Designing a minibinder against guanylate kinase

The target is guanylate kinase from Prochlorococcus marinus, the enzyme that phosphorylates GMP to GDP. The site combines hydrophobic side chains from a strand and a helix with acidic loops and exposed backbone.

Target sequence: MSSLGNLTVLTGPSGVGKGTIVRKILESHSDVWLSISATTRQPRSGEIDGEHYFFLEKKQFQEIIDKDGFLEWASFSNNFYGTPKKIVKEKIEKGTNVLLEIELEGARQIRKSFPEAFQIFLAPPNLYELEKRIRGRGTETEESIRDRLSIAEKELIAQKEFDAVVINEDIEKAFKEIEGFMGLKL

The starting design is a 69-residue helical minibinder: REIDREAFRRLEPDQRRAFYRILYREQGASEEEIDAAIARGERGEDDDEIFERASESPRFLAFYDRVVR

Folding the sequences together gives this model.
């Protein structure tokens, strides 16, 4: 009897280190598949359908919405982005560990559409450390920094909505904790 | 379904805390109540009723099956 796969959601404020964690997971675990979003925006030079995104026409995207075919979807910069249910469920049925990196509102939708998903919030040690990371880039206006910190503060309050909170103070420790929650290499 | 208590107690502490959050949150517990339950579990003071409730929680069982194996 083959084991079913699972769905893990990783959420956290911009700058917290989600991308680094995802890369380490994918490099260490060939049985983990990073979910590919569908989008209505046009492909950029070098982007490949089915690798970077599933590039859909707006009509196609709307048809999937109408059939409740997304785990989550949202509008961004006059385009739609969403996580197709079908491919995620197919991967899980074949025993694949699916990883989904999404924003807070997407995670909230998935709690309704796929309540069995395990949801991890990746947090900075505190808001001050996150602020230092944002300011350290040196390319932001004070207004932009204030806006990003306001968003991050609301996201940090929302961490209580998640099944687990992993503090990214030490990247290797955070990575190991997330591996454990995903049931990898225990 | 029956939960293997010994296997549960051998989990990593962060995994056990996630189990407590899943279960107690479903019961409407506050974050303070969840923290207290975690502290009791870390002292080995769990009661039998919590494991019976766990066996009836689909979200708990999904996570249990993922990590206990």
């Amino acid at each position: 009897m083959s084991s079913l796969g699972n769905l893990t959601v990783l959420t956290g404020p911009s700058g917290v280190g989600k991308g680094t964690i995802v890369r380490k997971i994918l490099e260490s675990h060939s049985d983990v598949w990073l979910s590919i979003s569908a989008t209505t925006r046009q492909p950029r030079s070098g982007e490949i359908d089915g690798e970077h995104y599933f590039f859909l026409e707006k009509k196609q995207f709307q048809e999937i919405i109408d059939k409740d075919g997304f785990l989550e979807w949202a509008s961004f910069s006059n385009n739609f982005y969403g996580t197709p249910k079908k491919i995620v469920k197919e991967k899980i049925e074949k025993g694949t560990n699916v990883l989904l990196e999404i924003e807070l509102e997407g995670a909230r939708q998935i709690r309704k559409s796929f309540p069995e998903a395990f949801q991890i919030f990746l947090a900075p040690p505190n808001l001050y450390e996150l602020e230092k990371r944002i300011r350290g880039r040196g390319t932001e206006t004070e207004e932009s920094i204030r806006d990003r910190l306001s968003i991050a503060e609301k996201e940090l309050i929302a961490q209580k909505e998640f099944d687990a909170v992993v503090i990214n103070e030490d990247i290797e420790k955070a990575f190991k904790e997330i591996e454990g929650f995903m049931g990898l290499k225990l | 379904r029956e939960i293997d208590r010994e296997a549960f107690r051998r989990l990593e502490p962060d995994q056990r805390r996630a189990f407590y959050r899943i279960l107690y949150r479903e019961q409407g517990a506050s974050e303070e109540e969840i923290d207290a339950a975690i502290a009791r579990g870390e002292r080995g003071e769990d009661d039998d009723e919590i494991f019976e409730r766990a066996s009836e929680s689909p979200r708990f069982l999904a996570f249990y099956d993922r990590v206990v194996r």

Every structure and every effect on binding described here is computed, not measured.

At the start, the binder's second helix places Asp14 and Gln15 against target Phe181, Ala18 and Ile22 against target Phe118, and Arg25 beside the target's backbone. Its fifth helix contributes Arg59, Phe63 and Arg66. Each round alters the current lead, the best design so far.

What happens if we change binder Asp14 to Arg? The substitution is predicted to be tolerated, and the lead stays as it is. Aspartate sits near the like charge of target Glu177, while arginine forms a salt bridge with it but leaves Phe181. The gain and loss may cancel.

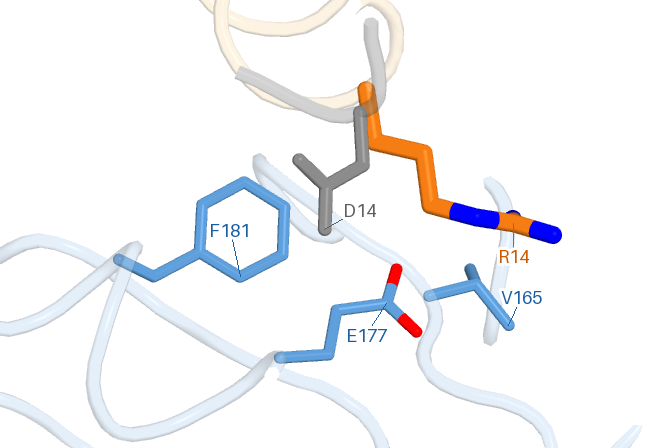
Binder Asp14 to Arg, with the old side chain gray, the new one orange, and target Val165, Glu177 and Phe181 blue. Each close-up shows one of several predicted models, with close polar atoms joined by dashes; the text counts only contacts that most of the models share.

What about Val67 to Leu, in the binder's fifth helix? Predicted affinity is about the same, so valine stays. Both side chains only graze target Gly180, Phe181 and Gly183, and the extra carbon seems to find little to fill.

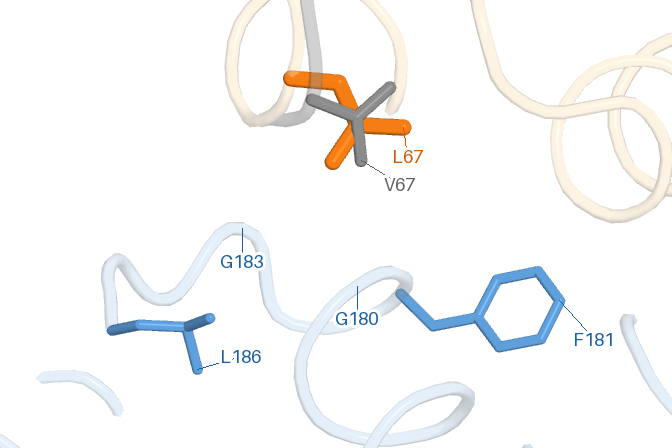
Binder Val67 to Leu, near target Gly180, Phe181 and Gly183.

How does binder Arg25 to Gln fare? The modelled interaction gets weaker. Arginine hydrogen-bonds to the backbone of target Lys160 and Phe162. The shorter, neutral glutamine may be unable to do so, though its complex is too uncertain to confirm this.

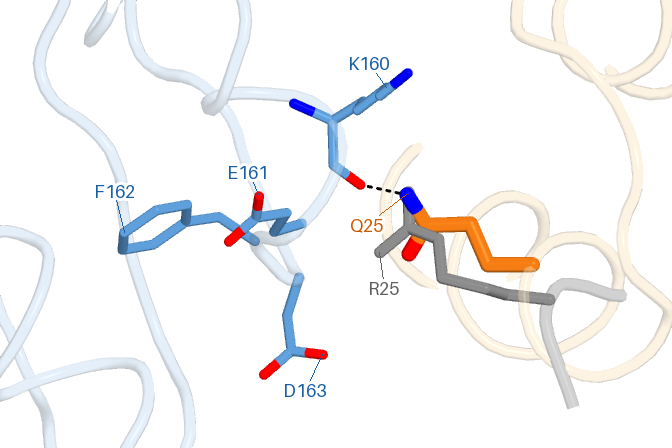
Binder Arg25 to Gln, beside target Lys160 through Asp163.

And binder Arg59 to Ser? It is predicted to be tolerated, without displacing the lead. Serine loses the salt bridge to target Asp163 and the backbone hydrogen bond to Ala117, but keeps the bond to Pro115 and rests against Glu116. That salt bridge appears dispensable here.

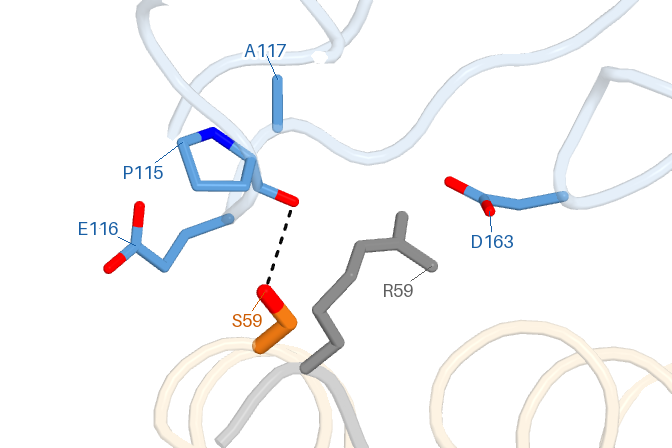
Binder Arg59 to Ser, with target Pro115, Glu116, Ala117 and Asp163.

What if the binder takes Pro13 to Ala, Ser55 to Ala and Pro58 to Arg together? Predicted affinity rises, and this becomes the current lead. None of the old residues holds a steady contact, and of the new ones only Arg58 does, a salt bridge to target Glu116. This round alone cannot assign the credit.

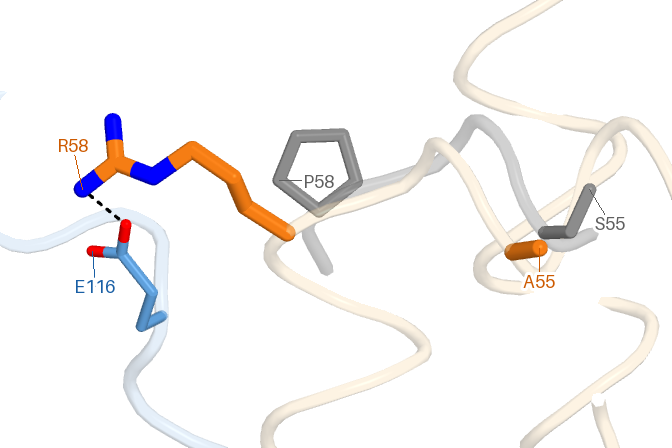
Binder Pro58 to Arg and Ser55 to Ala, with target Glu116.

What follows from reverting just binder Arg58 to Pro? The modelled interaction is about as strong, and the lead keeps arginine. The bridge to target Glu116 disappears at little cost, so it is unlikely to explain the previous gain by itself.

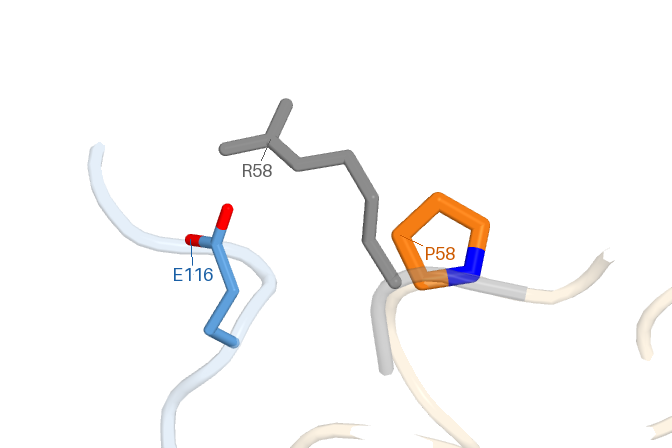
Binder Arg58 to Pro, beside target Glu116.

What does Ala7 to Pro do in the binder's first helix? Predicted affinity holds level, and alanine stays. Neither residue has a lasting contact with the target. Proline often disturbs helices, but no penalty shows here.

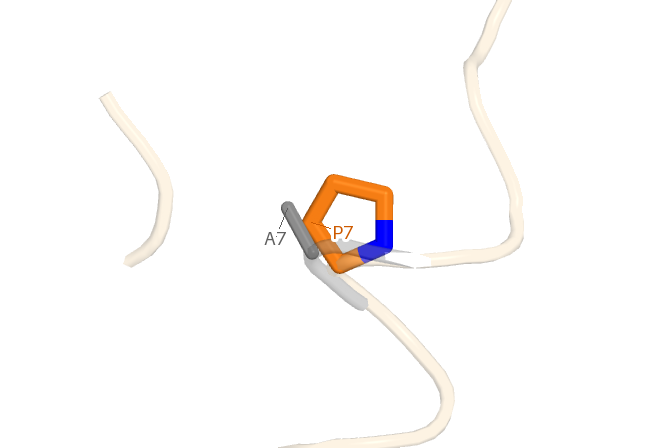
Binder Ala7 to Pro, with no target residue near enough to draw.

Suppose binder Ala7 to Pro comes with Asp35 to Glu and Glu52 to Ala? The combination is predicted to be damaging. None of these positions engages the target steadily, yet binder Arg25 and Arg66 lose backbone hydrogen bonds to target Glu161 and Leu7, respectively. An indirect shift of the helices is possible.

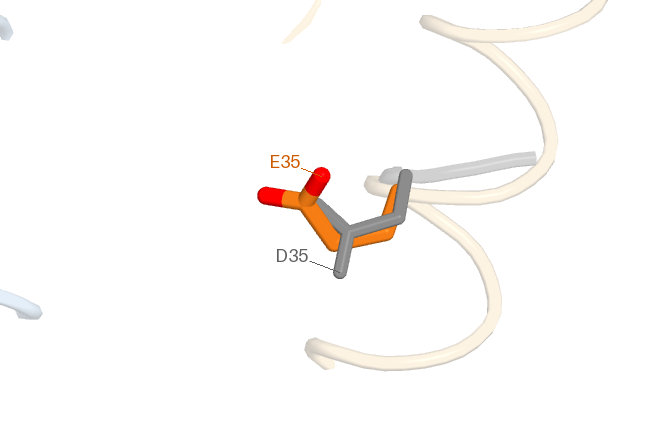
Binder Asp35 to Glu, with no target residue within drawing range.

What comes of binder Asp14 to Trp, Ala18 to Met and Arg66 to Tyr? Predicted affinity falls, and the binder sits differently. Position 14 moves from target Phe181 to Asp163, while position 18 stays against target Phe118. Arg66 touches target Asn6 and Met182 and hydrogen-bonds to Thr8 and the Leu7 backbone; tyrosine instead meets target Ala164, Phe181 and the Val165 backbone. The added bulk may not fit the original arrangement.

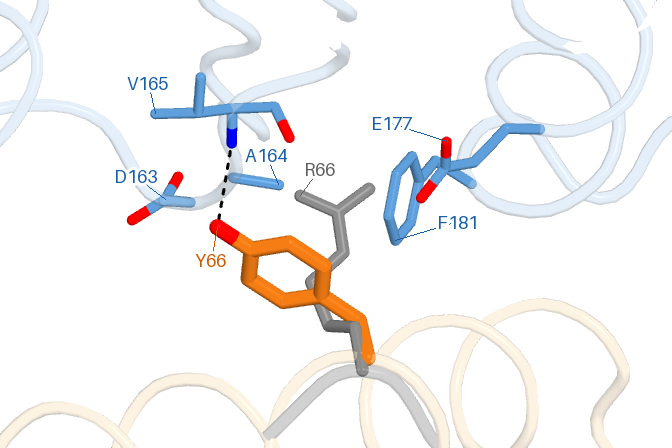
Binder Arg66 to Tyr near target Ala164, Val165 and Phe181, with the old binder overlaid on the new pose.

And binder Arg66 to Tyr alone? The modelled interaction gets much weaker, and the binder has no reliable placement. A rigid ring may fit poorly where flexible arginine lies along target Asn6 to Thr8. The two accompanying substitutions in the previous round apparently soften the damage.

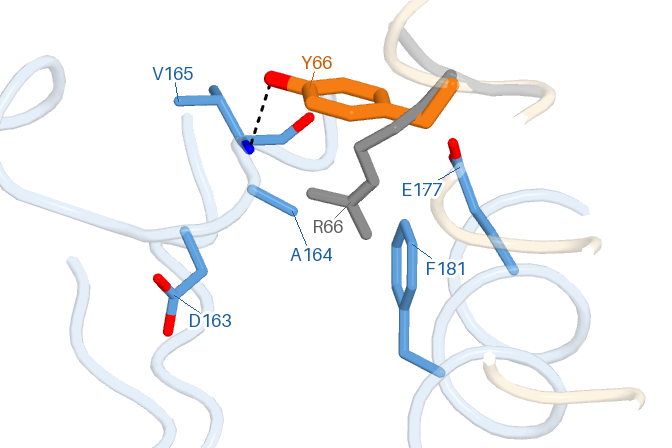
Binder Arg66 to Tyr alone, near target Asp163, Val165 and Phe181, with the old binder superimposed on the new pose.

How about binder Arg66 to Ile? Predicted affinity falls sharply, leaving the pose uncertain. Isoleucine's side chain cannot supply the hydrogen bonds to target Leu7 and Thr8, but it also differs in shape, and this round cannot separate the two effects.

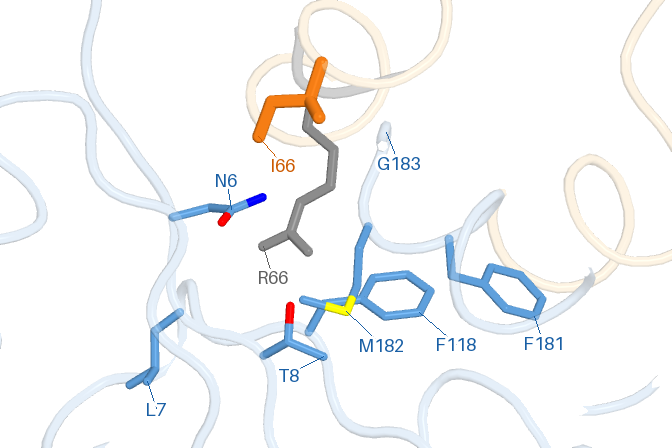
Binder Arg66 to Ile, among target Asn6, Leu7, Thr8 and Met182.

What if we combine binder Gln15 to Asn, Arg59 to Phe and Phe63 to Val? The set is predicted to be severely damaging, with no trustworthy complex. In the lead, Gln15 bonds to the backbone of target Gly180, Arg59 pairs with target Asp163, and Phe63 lies against target Phe118 and Phe181. All are altered at once, so none can be singled out.

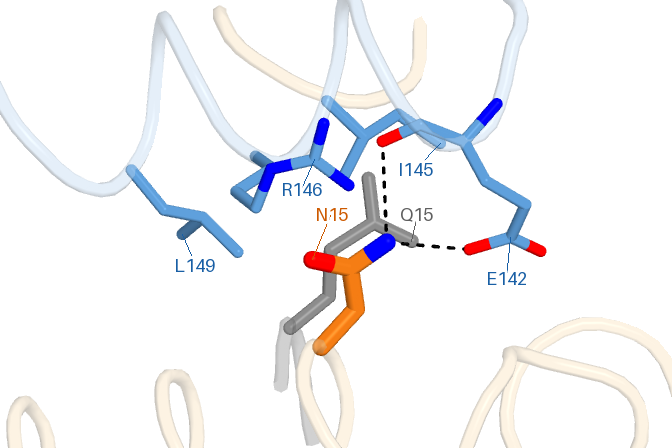
Binder Gln15 to Asn near target Glu142, Ile145, Arg146 and Leu149, with the old binder laid over the new pose.

What would you expect from binder Arg66 to Val? It is predicted to be tolerated, though the lead retains arginine. Valine still touches target Asn6 and Met182 without the hydrogen bonds to Leu7 and Thr8, so those bonds appear optional. Fit may matter more, but the contacts do not explain why valine and isoleucine differ so much.

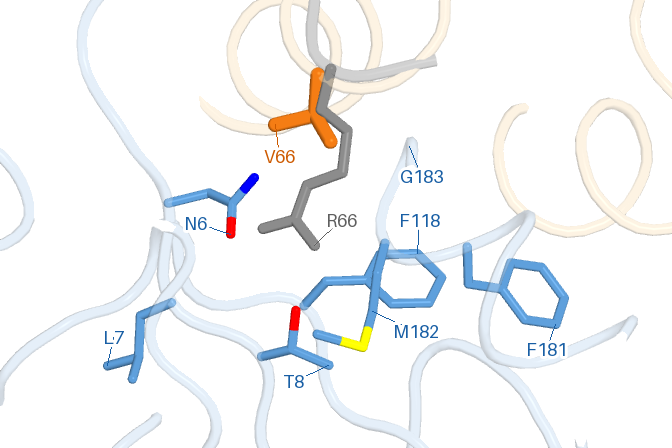
Binder Arg66 to Val, among target Asn6, Leu7, Thr8 and Met182.

Where do binder Phe19 to Leu, Glu49 to Ala and Ala54 to Gly take us? Predicted affinity rises greatly, and all three enter the current lead. These positions, in the second and fourth helices, have no steady target contact before or after, and binder Gln15 even loses its contact with target Phe181. The helices may settle more favorably, but the contacts leave the gain unexplained.

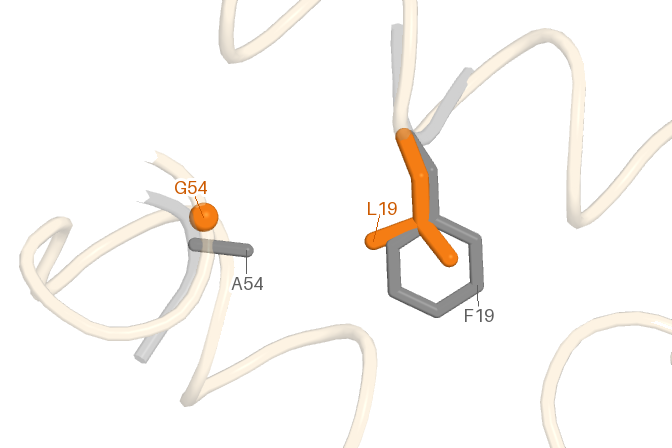
Binder Phe19 to Leu and Ala54 to Gly, with no target residue close enough to show.

How does binder Arg66 to Ile behave in this new lead? The modelled interaction again gets much weaker, with no dependable pose. The arginine being replaced has its earlier contacts plus a hydrogen bond to the backbone of target Phe181. The altered scaffold does not rescue isoleucine.

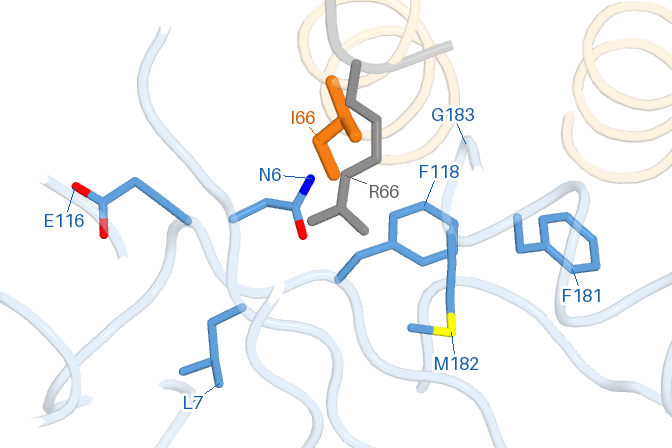
Binder Arg66 to Ile, with target Asn6, Leu7, Phe181 and Met182.

What about binder Arg59 to Lys? It is predicted to be slightly advantageous and joins the current lead. Lysine keeps the bridge to target Asp163 and the backbone bond to Ala117, trading contact with Pro115 for Glu116. Binder Arg25 also gains a bridge to target Asp163, so the two positive charges may share that acid a little better.

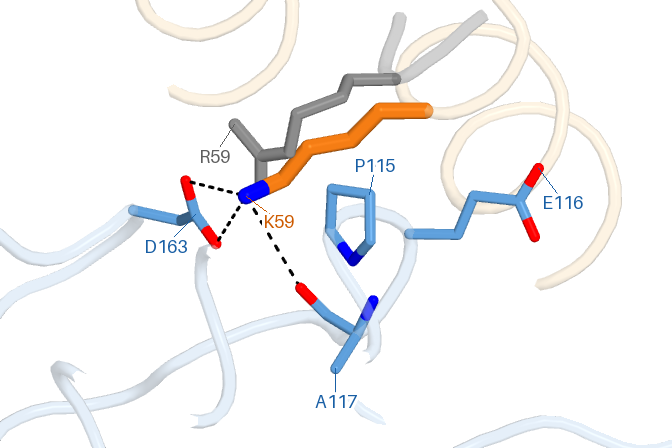
Binder Arg59 to Lys, with target Pro115, Glu116, Ala117 and Asp163.

What is the effect of binder Phe63 to Leu? Predicted affinity falls. Phenylalanine spans target Phe118 and Phe181, whereas leucine reaches only Phe118. Binder Gln15 and Arg66 also lose hydrogen bonds. Despite some new packing by the second helix, the broad ring seems to seat the binder better.

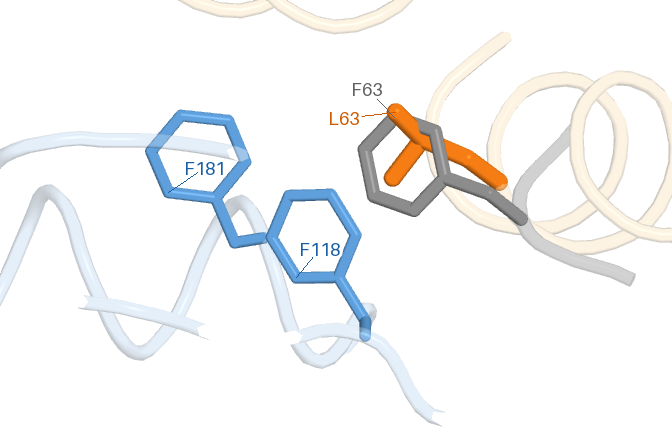
Binder Phe63 to Leu, beside target Phe118 and Phe181.

And binder Arg25 to Asn? The modelled interaction gets weaker. Arginine bonds to the backbone of target Lys160, Glu161 and Phe162 and pairs with Asp163, while asparagine holds no lasting contact. As with glutamine, lost reach and charge are the likely cause.

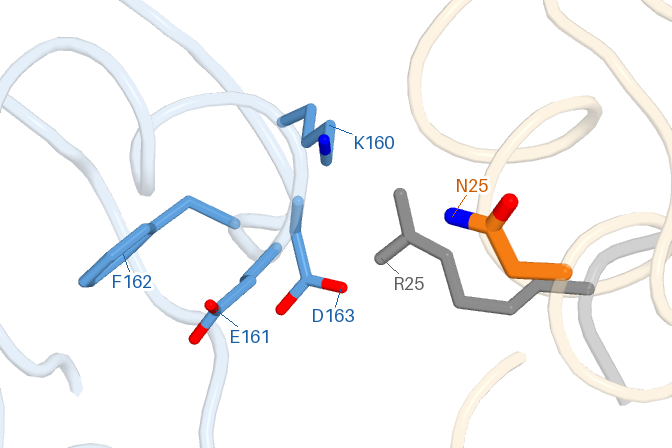
Binder Arg25 to Asn, beside target Lys160 through Asp163.

What happens with binder Ala18 to Phe? It is predicted to be severely damaging, and the binder cannot be placed with confidence. Alanine's methyl group already meets target Phe118, so there may be no room for a ring.

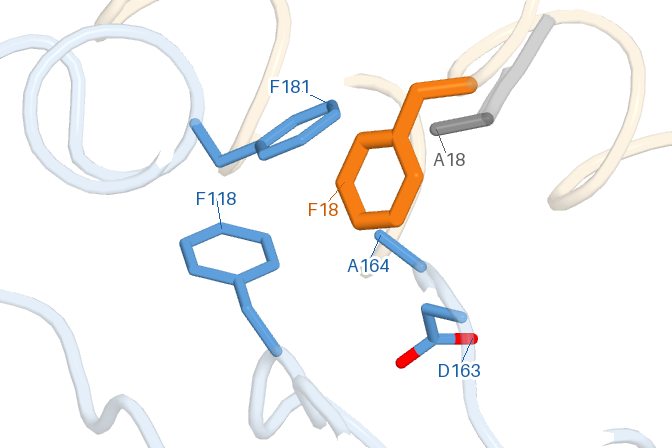
Binder Ala18 to Phe, with target Phe118, Asp163, Ala164 and Phe181.

The best design overall carries Pro13 to Ala, Phe19 to Leu, Glu49 to Ala, Ala54 to Gly, Ser55 to Ala, Pro58 to Arg and Arg59 to Lys. Its interface is confidently modelled, and its predicted interaction is far stronger than the starting design's.

Final sequence: REIDREAFRRLEADQRRALYRILYREQGASEEEIDAAIARGERGEDDDAIFERGAESRKFLAFYDRVVR

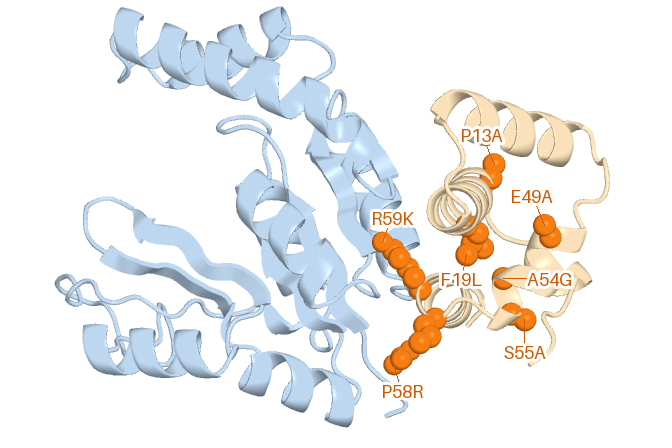
The final complex, with the target pale blue, the binder pale orange, and side chains that differ from the start as orange spheres.

So what does this target want from a binder? The predictions favor close hydrophobic cover for target Phe118 and Phe181, with an aromatic ring at binder position 63 and a small side chain at 18, supported by Ile22. They favor a long, positive hydrogen-bond donor at binder position 25, facing target Lys160 through Asp163. Lysine has a slight edge at binder position 59, although serine is tolerated, and the charges at 14 and 58 appear negotiable. Binder position 66 accepts arginine or, in the one lead tested, valine.

Residues away from the interface also deserve attention, since the largest predicted gain comes from a group of them. At the interface, the predictions argue against phenylalanine at binder position 18, shorter neutral amides at 25, leucine at 63, and tyrosine or isoleucine at 66.